# A nanobody against a helical face of a DUF4158 protein

The surface covered by the nanobody was a largely hydrophobic, helical face of a DUF4158 domain-containing protein from Alphaproteobacteria, bordered by loops carrying charged residues.

Target sequence: MTELIPEEIETLRMVAGQVPRRTGVVQMICLMQLTAFGFCTPEEPPRLTPLGVEQLEASTGTVDFLSRRQS

Starting nanobody sequence: QLQLVETGGGLVKPGGSLRLSCVVSGFSISDYIMAWVRQAPGKELEWVSSINVSLGIIYYEDSVKGRFTISTDNAKNTLYLQMSSLKPEDTAVYYCARVDLDSYNIEDFHWGQGTQVTVSS

The predicted pose of the binder on its target:
């Protein structure tokens, strides 16, 4: 579990489609870092990896949806 | 004693090409995220491209994708931006930057002094 700063969390939400896409120096550097962490694919457009989905849920307080399926 | 020096700017006609260089001293570019950022007259800074050399991660701003290529020569500690199919809207001062990940405050990044690119008929 990586602790993200607010700018990184907002960028992760942007990749997830939860907020409008915005570009700026800080947002694009955050994208580079999230990709380095393995949370985003390096492709255009970037997509969340499975780890990225887990991290977004952890960073926003969202319950793990996978545990609801068939525990 | 960190120093980043951009060269290669100039006046070019639309459709032309230029290659920008950023010669770095005081640190190894392979240890950091490096970026090209530009500023047109009267406008805010615009991110152009960035590279994480050690992980092989490269991103481009949408408007330059397919026209610009970021690269490095690690032996020369030099960052490049190959620009082709240049348009008048590419006119700007181009800066080389080393990203500081401890603070995402762009004022704390290490910046070169910039090189002017002018695309005009």

All complexes were computed models, and all outcomes were predictions drawn from them, not measurements. Residues were numbered sequentially along each chain, without an antibody numbering scheme.

The target helix spanning Val25 to Ala36 ran through the site. In the starting design, its Val25 met binder Val37, Trp47 and Ile106, while its Met32 met Ile33 of CDR1 and Ser50, Ile57 and Tyr59 of CDR2. At the rim, binder Asp62 and Lys65 formed salt bridges with target Arg21 and Glu44, respectively. A script chose the edits, and each variant was built on and compared with the incumbent, the best design up to that point.

## CDR3 and CDR2 along the central helix

The first variant combined Tyr104Phe, Ile106Leu and Phe109Trp in CDR3, and its predicted affinity was higher than that of the starting design. Tyr104 had lain against target Ile5, Glu8, Val26 and Cys30, with a hydrogen bond to Glu8. Phe104 gave up Glu8, kept the others and reached Glu7 and Ile29. Leu106 stayed on target Val25, which the larger Trp109 engaged more fully than Phe109 had. Better nonpolar packing may have outweighed the losses, which included binder Ser50's contact with target Met32 and binder Tyr59's hydrogen bond to the target Thr41 backbone. All three edits were carried forward.

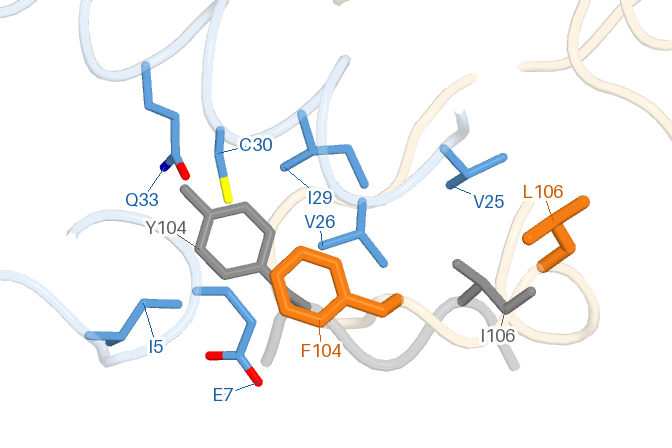
Tyr104Phe and Ile106Leu near target Ile5, Val25, Val26 and Ile29, with old side chains in gray, new ones in orange and target residues in blue. The close-ups each come from a single predicted structure, whose polar contacts are dashed; the description keeps to bonds found in a majority of the models.

With Ser50Met and Tyr59Phe in CDR2, predicted affinity was essentially unchanged, and the incumbent stayed. Met50 kept the serine's contact with target Met28 and extended to Ile29. Phe59 still rested on target Leu31 and Met32 but lacked the hydroxyl that had bonded to Thr35. Elsewhere, binder Trp47 gained a hydrogen bond to the target Thr23 backbone, and binder Asn52 met target Met32. The gains and the loss may have offset each other.

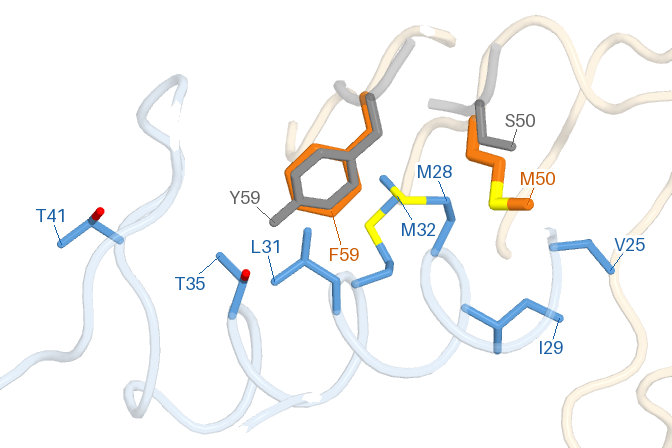
Tyr59Phe and Ser50Met beside target Met28, Ile29, Leu31, Met32 and Thr35.

Ile57Val, Leu106Tyr and Trp109Ile made the nanobody far less likely to bind, by the model. In the incumbent, Ile57 touched target Met32 and Thr35, while Leu106 and Trp109 shared target Val25. The variant could not be placed reliably, so its contacts were unknown. Rearranging bulk around Val25 may have spoiled the fit, but no single edit could be blamed.

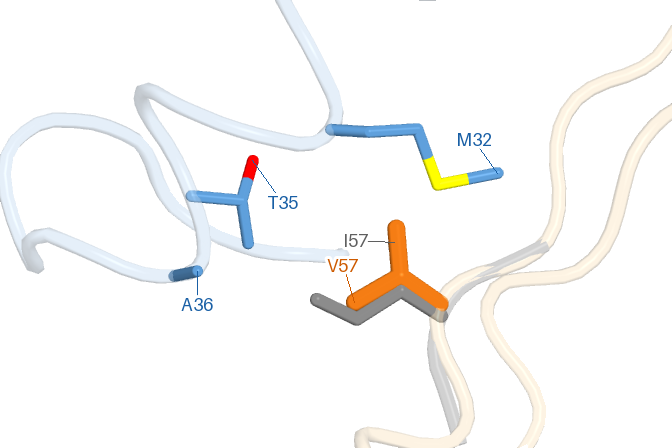
Ile57Val near target Met32, Thr35 and Ala36, with the variant laid onto the earlier design's pose.

Val53Thr and Leu106Ile lowered predicted affinity. Val53 in CDR2 had made no lasting contact with the target, whereas Leu106 had lain against target Val25. No dependable binding geometry emerged for the variant. Isoleucine branches closer to the backbone than leucine and may have fitted less well, although an indirect effect of Thr53 remained possible.

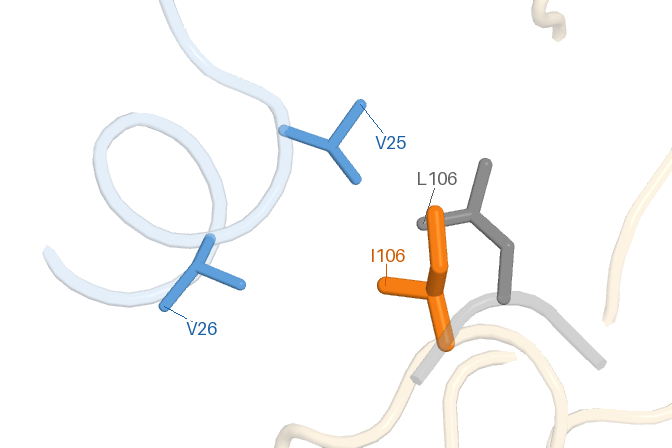
Leu106Ile beside target Val25 and Val26.

## The binder residues around target Met32

When Ile33Trp in CDR1 was paired with Trp109Met in CDR3, the modelled interface deteriorated. The original residues had contacted target Met32 and Val25, respectively, and the placement of their replacements was uncertain. An indole at position 33 could have crowded Met32, and a flexible methionine could have been a poor substitute for the broad ring at 109.

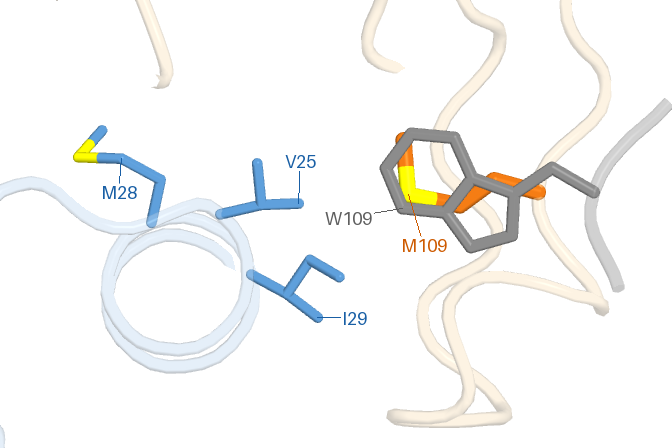
Trp109Met with target Val25, Met28 and Ile29.

Ile33Ala together with Ile57Val gave a much higher predicted affinity. Both smaller side chains still reached target Met32, and position 57 exchanged target Thr35 for Pro42. Binder Asn52, Leu55 and Leu101 now also closed around Met32, while binder Lys65 lost its packing against target Glu44 but kept the salt bridge. Removing bulk plausibly let the methionine settle among all three CDRs. The credit belonged to the pair, especially as Val57 had earlier appeared in a much poorer variant. This design became the incumbent.

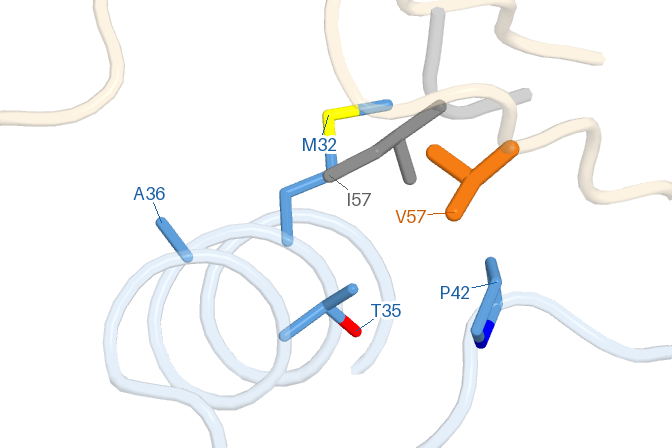
Ile57Val among target Met32, Thr35, Ala36 and Pro42.

## CDR3 and the patch between target Ile5 and Cys30

The CDR3 edits Asp102Ser, Phe104Leu and Leu106Ile sharply lowered predicted affinity. Asp102 had had no consistent partner, but Phe104 had spanned target Ile5, Glu7, Val26, Ile29 and Cys30, and Leu106 had covered Val25. The model did not settle on a position for this variant. Loss of the aromatic ring was a reasonable explanation, though Ile106 may also have contributed.

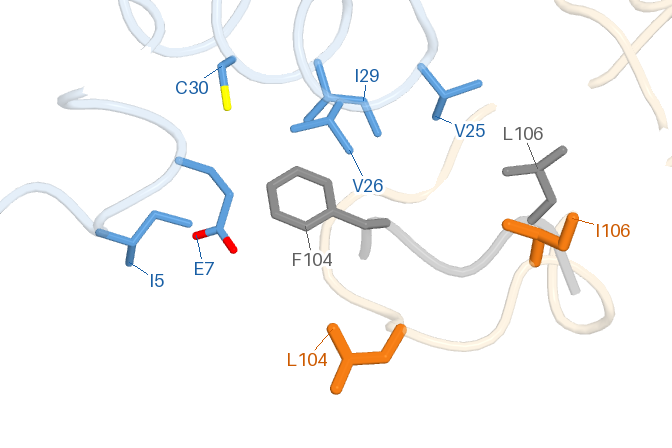
Phe104Leu and Leu106Ile superimposed on the earlier design's pose, near target Ile5, Val25, Val26 and Ile29.

A variant carrying Leu101Ile and Phe104Met was, by the model, much less likely to bind. Leu101 had touched target Ile29 and Met32 and hydrogen-bonded through its backbone to Gln33, further along the helix from Phe104. The new contacts could not be established. Both replacements were hydrophobic, which suggested that side-chain shape mattered at one or both positions.

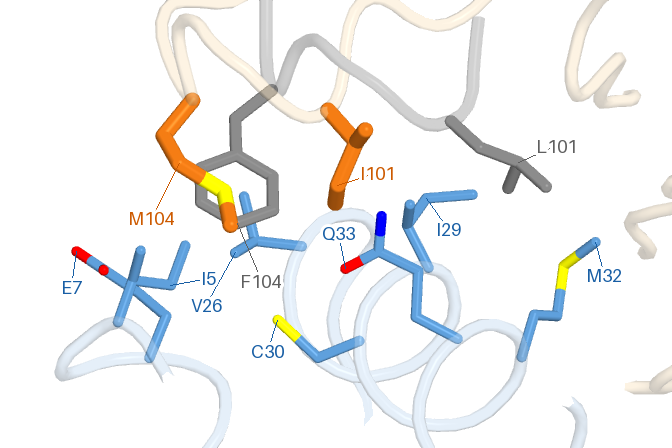
Phe104Met and Leu101Ile with target Ile5, Val26, Ile29, Met32 and Gln33.

For Asn52Ser, Phe104Leu and Asn105Ser, predicted affinity was lower. Ser52 preserved the contact with target Met32, and position 105 had no stable partner before or after. Leu104 retained target Glu7 and Ile29 but no longer reached Ile5, Val26 or Cys30. Binder Val99 also lost target Ile29, while binder Tyr59 gained target Met28. The contacts pointed to leucine being too small for the patch that the ring had covered.

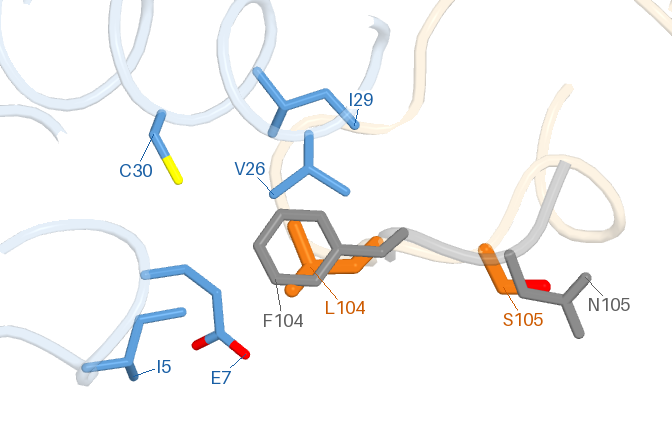
Phe104Leu and Asn105Ser near target Ile5, Glu7, Val26, Ile29 and Cys30.

## CDR2 and the contact with target Val25

The combination of Ser50Val, Gly56Arg and Leu106Gln caused the modelled interface to deteriorate greatly. Val50 added target Met32 to the serine's contact with Met28, and Arg56, like the glycine, only grazed target Pro42. Gln106 remained on target Val25, setting a polar amide beside a nonpolar side chain. Binder Asn52 and Val57 lost Met32, and binder Val99 lost Met28. Either the polarity mismatch or the disturbed packing could have been responsible.

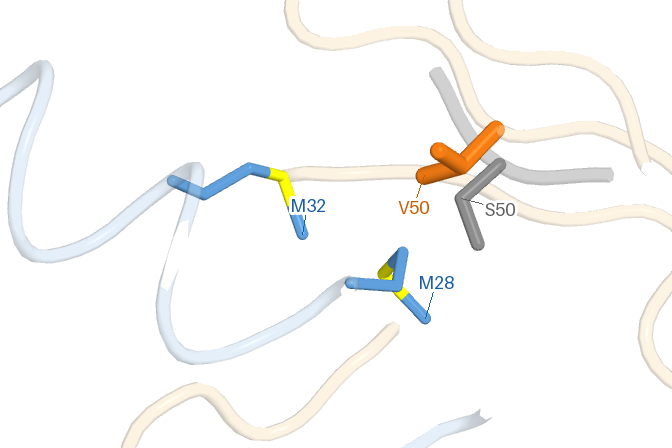
Ser50Val beside target Met28 and Met32.

Ile51Arg, Leu55Gln and Gly56Phe, all in CDR2, left predicted affinity far lower. Ile51 and Gly56 had been marginal to the interface, whereas Leu55 had rested on target Met32 and Ala36. Without a trustworthy complex, the cause stayed open: the edits removed a hydrophobic contact residue, and a new charge and the loss of a flexible glycine might also have distorted the loop.

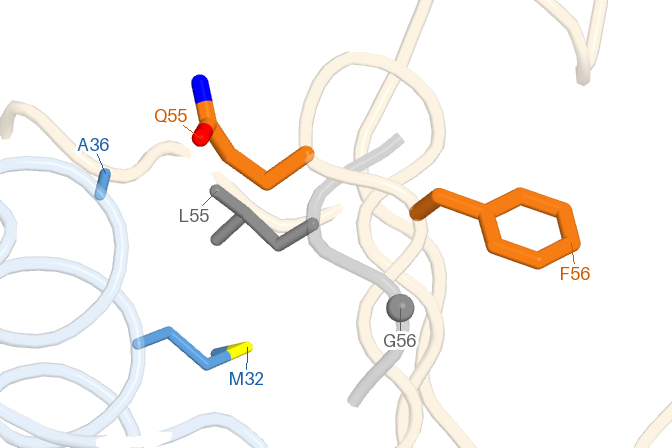
Leu55Gln and Gly56Phe near target Met32 and Ala36.

Val57Ile and Leu106Ile restored two starting residues and made binding far less likely in the model. Ile57 kept target Met32 and Pro42 and regained Thr35, and Ile106 still met Val25, so the contacts did not explain the result. Because Ala33 was still present, that residue alone was evidently not enough to sustain the incumbent's predicted advantage.

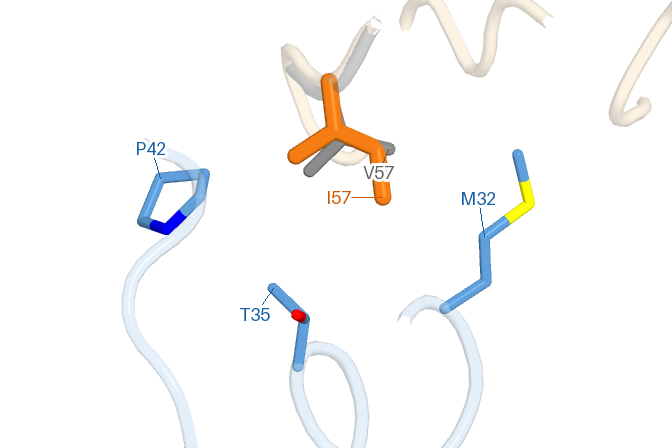
Val57Ile with target Met32, Thr35 and Pro42.

## Binder positions 104 and 106 and the neighbouring loops

After Phe104Asn and Leu106Tyr, the modelled interface deteriorated severely. A small polar amide replaced the ring that had bridged target Ile5 and the central helix, and a bulky phenol replaced the leucine on target Val25. Either change could have been a poor match for these nonpolar surfaces, but the complex was too uncertain to reveal new contacts.

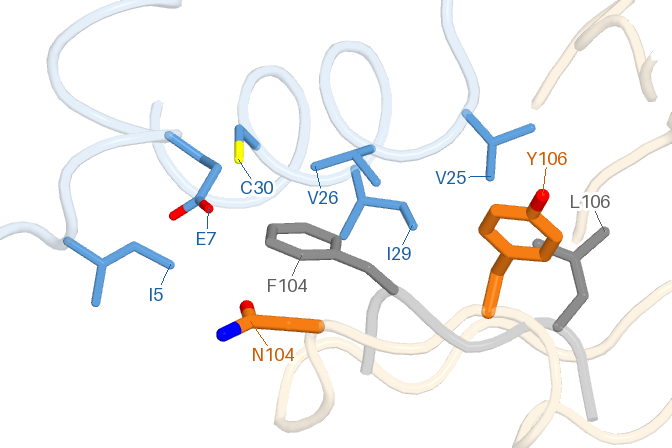
Phe104Asn and Leu106Tyr beside target Ile5, Val25, Val26 and Ile29.

Pairing Asn52Arg with Leu106Tyr gave a much lower predicted affinity and no well-defined binding mode. Asn52 had bordered target Met32, where a long, charged arginine may have been hard to accommodate. Every variant with tyrosine in place of the leucine on target Val25 had fared far worse, which implicated Tyr106 without isolating it.

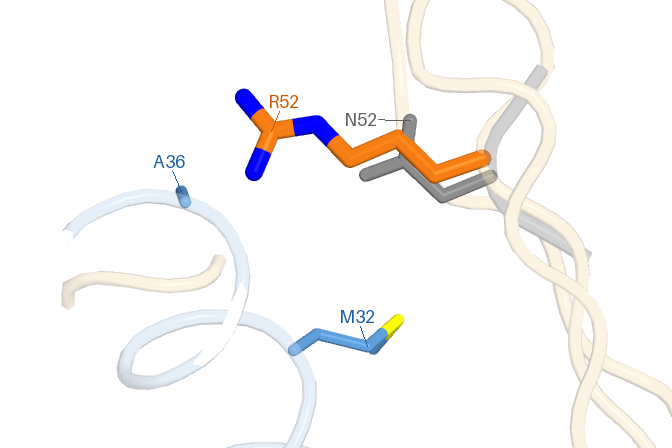
Asn52Arg near target Met32 and Ala36.

With Ser103Tyr and Phe104Leu, the nanobody was far less likely to bind, according to the model. Ser103 had only brushed target Ile29, next to the broad contact made by Phe104. Neither new side chain could be located with confidence. An aromatic ring one position earlier apparently did not make up for the one removed, and may have added crowding of its own.

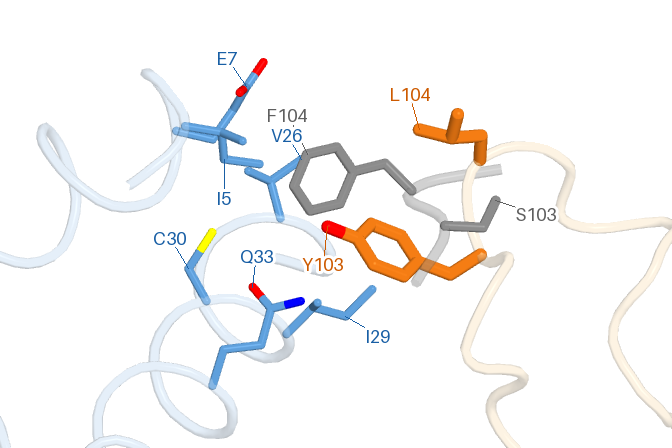
Phe104Leu and Ser103Tyr laid onto the earlier design's pose, with target Ile5, Ile29, Cys30 and Gln33.

The reversions Val57Ile and Phe104Tyr reduced predicted affinity steeply. They added only a methyl group near target Met32 and Pro42 and a hydroxyl to the ring that had faced target Ile5 and Val26, yet the variant had no reliable placement. Both residues had been accommodated in the starting complex, so their cost may have depended on the surrounding edits.

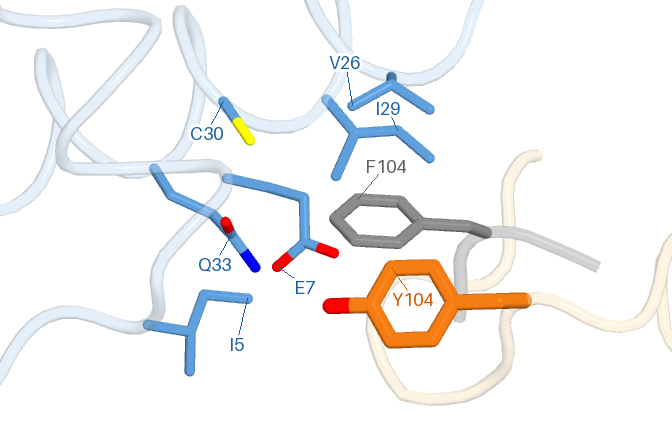
Phe104Tyr overlaid on the earlier design's pose, near target Ile5, Glu7, Val26, Ile29 and Cys30.

## The interface as a whole

The best design overall was the incumbent established by the sixth variant, carrying Ile33Ala, Ile57Val, Tyr104Phe, Ile106Leu and Phe109Trp. Its predicted affinity was far higher than that of the starting design, and its interface was modelled with moderate confidence.

Final nanobody sequence: QLQLVETGGGLVKPGGSLRLSCVVSGFSISDYAMAWVRQAPGKELEWVSSINVSLGVIYYEDSVKGRFTISTDNAKNTLYLQMSSLKPEDTAVYYCARVDLDSFNLEDWHWGQGTQVTVSS

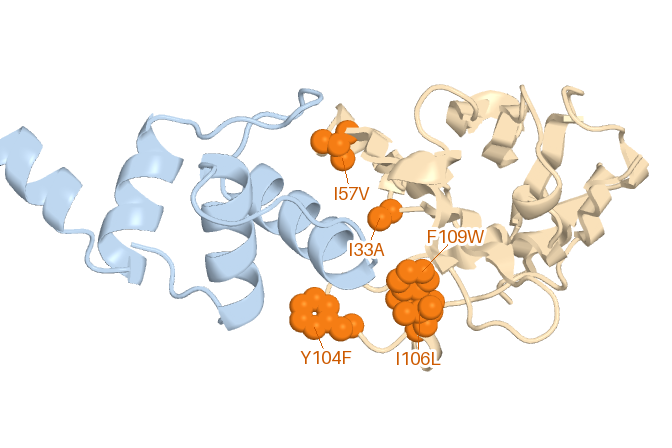
The whole final complex, with the target in pale blue, the binder in pale orange and side chains that differ from the start as orange spheres.

The predictions favored closely fitted nonpolar side chains at three places, although every variant carried several edits and the preferences at single positions were therefore inferred. Target Met32 was best served by small residues at binder positions 33 and 57, alanine and valine, with Asn52, Leu55, Tyr59 and Leu101 completing the enclosure. The patch formed by target Ile5, Glu7, Val26, Ile29 and Cys30 suited a plain phenyl ring at binder position 104. Target Val25 suited leucine at 106 and tryptophan at 109, alongside framework Trp47. Binder Asp62 and Lys65 supplied complementary charges at the rim, though they were never varied.

The predictions argued against added bulk at positions 33 and 57, against replacing Phe104 with aliphatic or more polar residues, and against β-branched, aromatic or polar residues at 106. Variants that introduced arginine into CDR2 also fared poorly. In these models, hydrophobicity alone was insufficient, and the favored side chains also matched the size and shape of the target surface.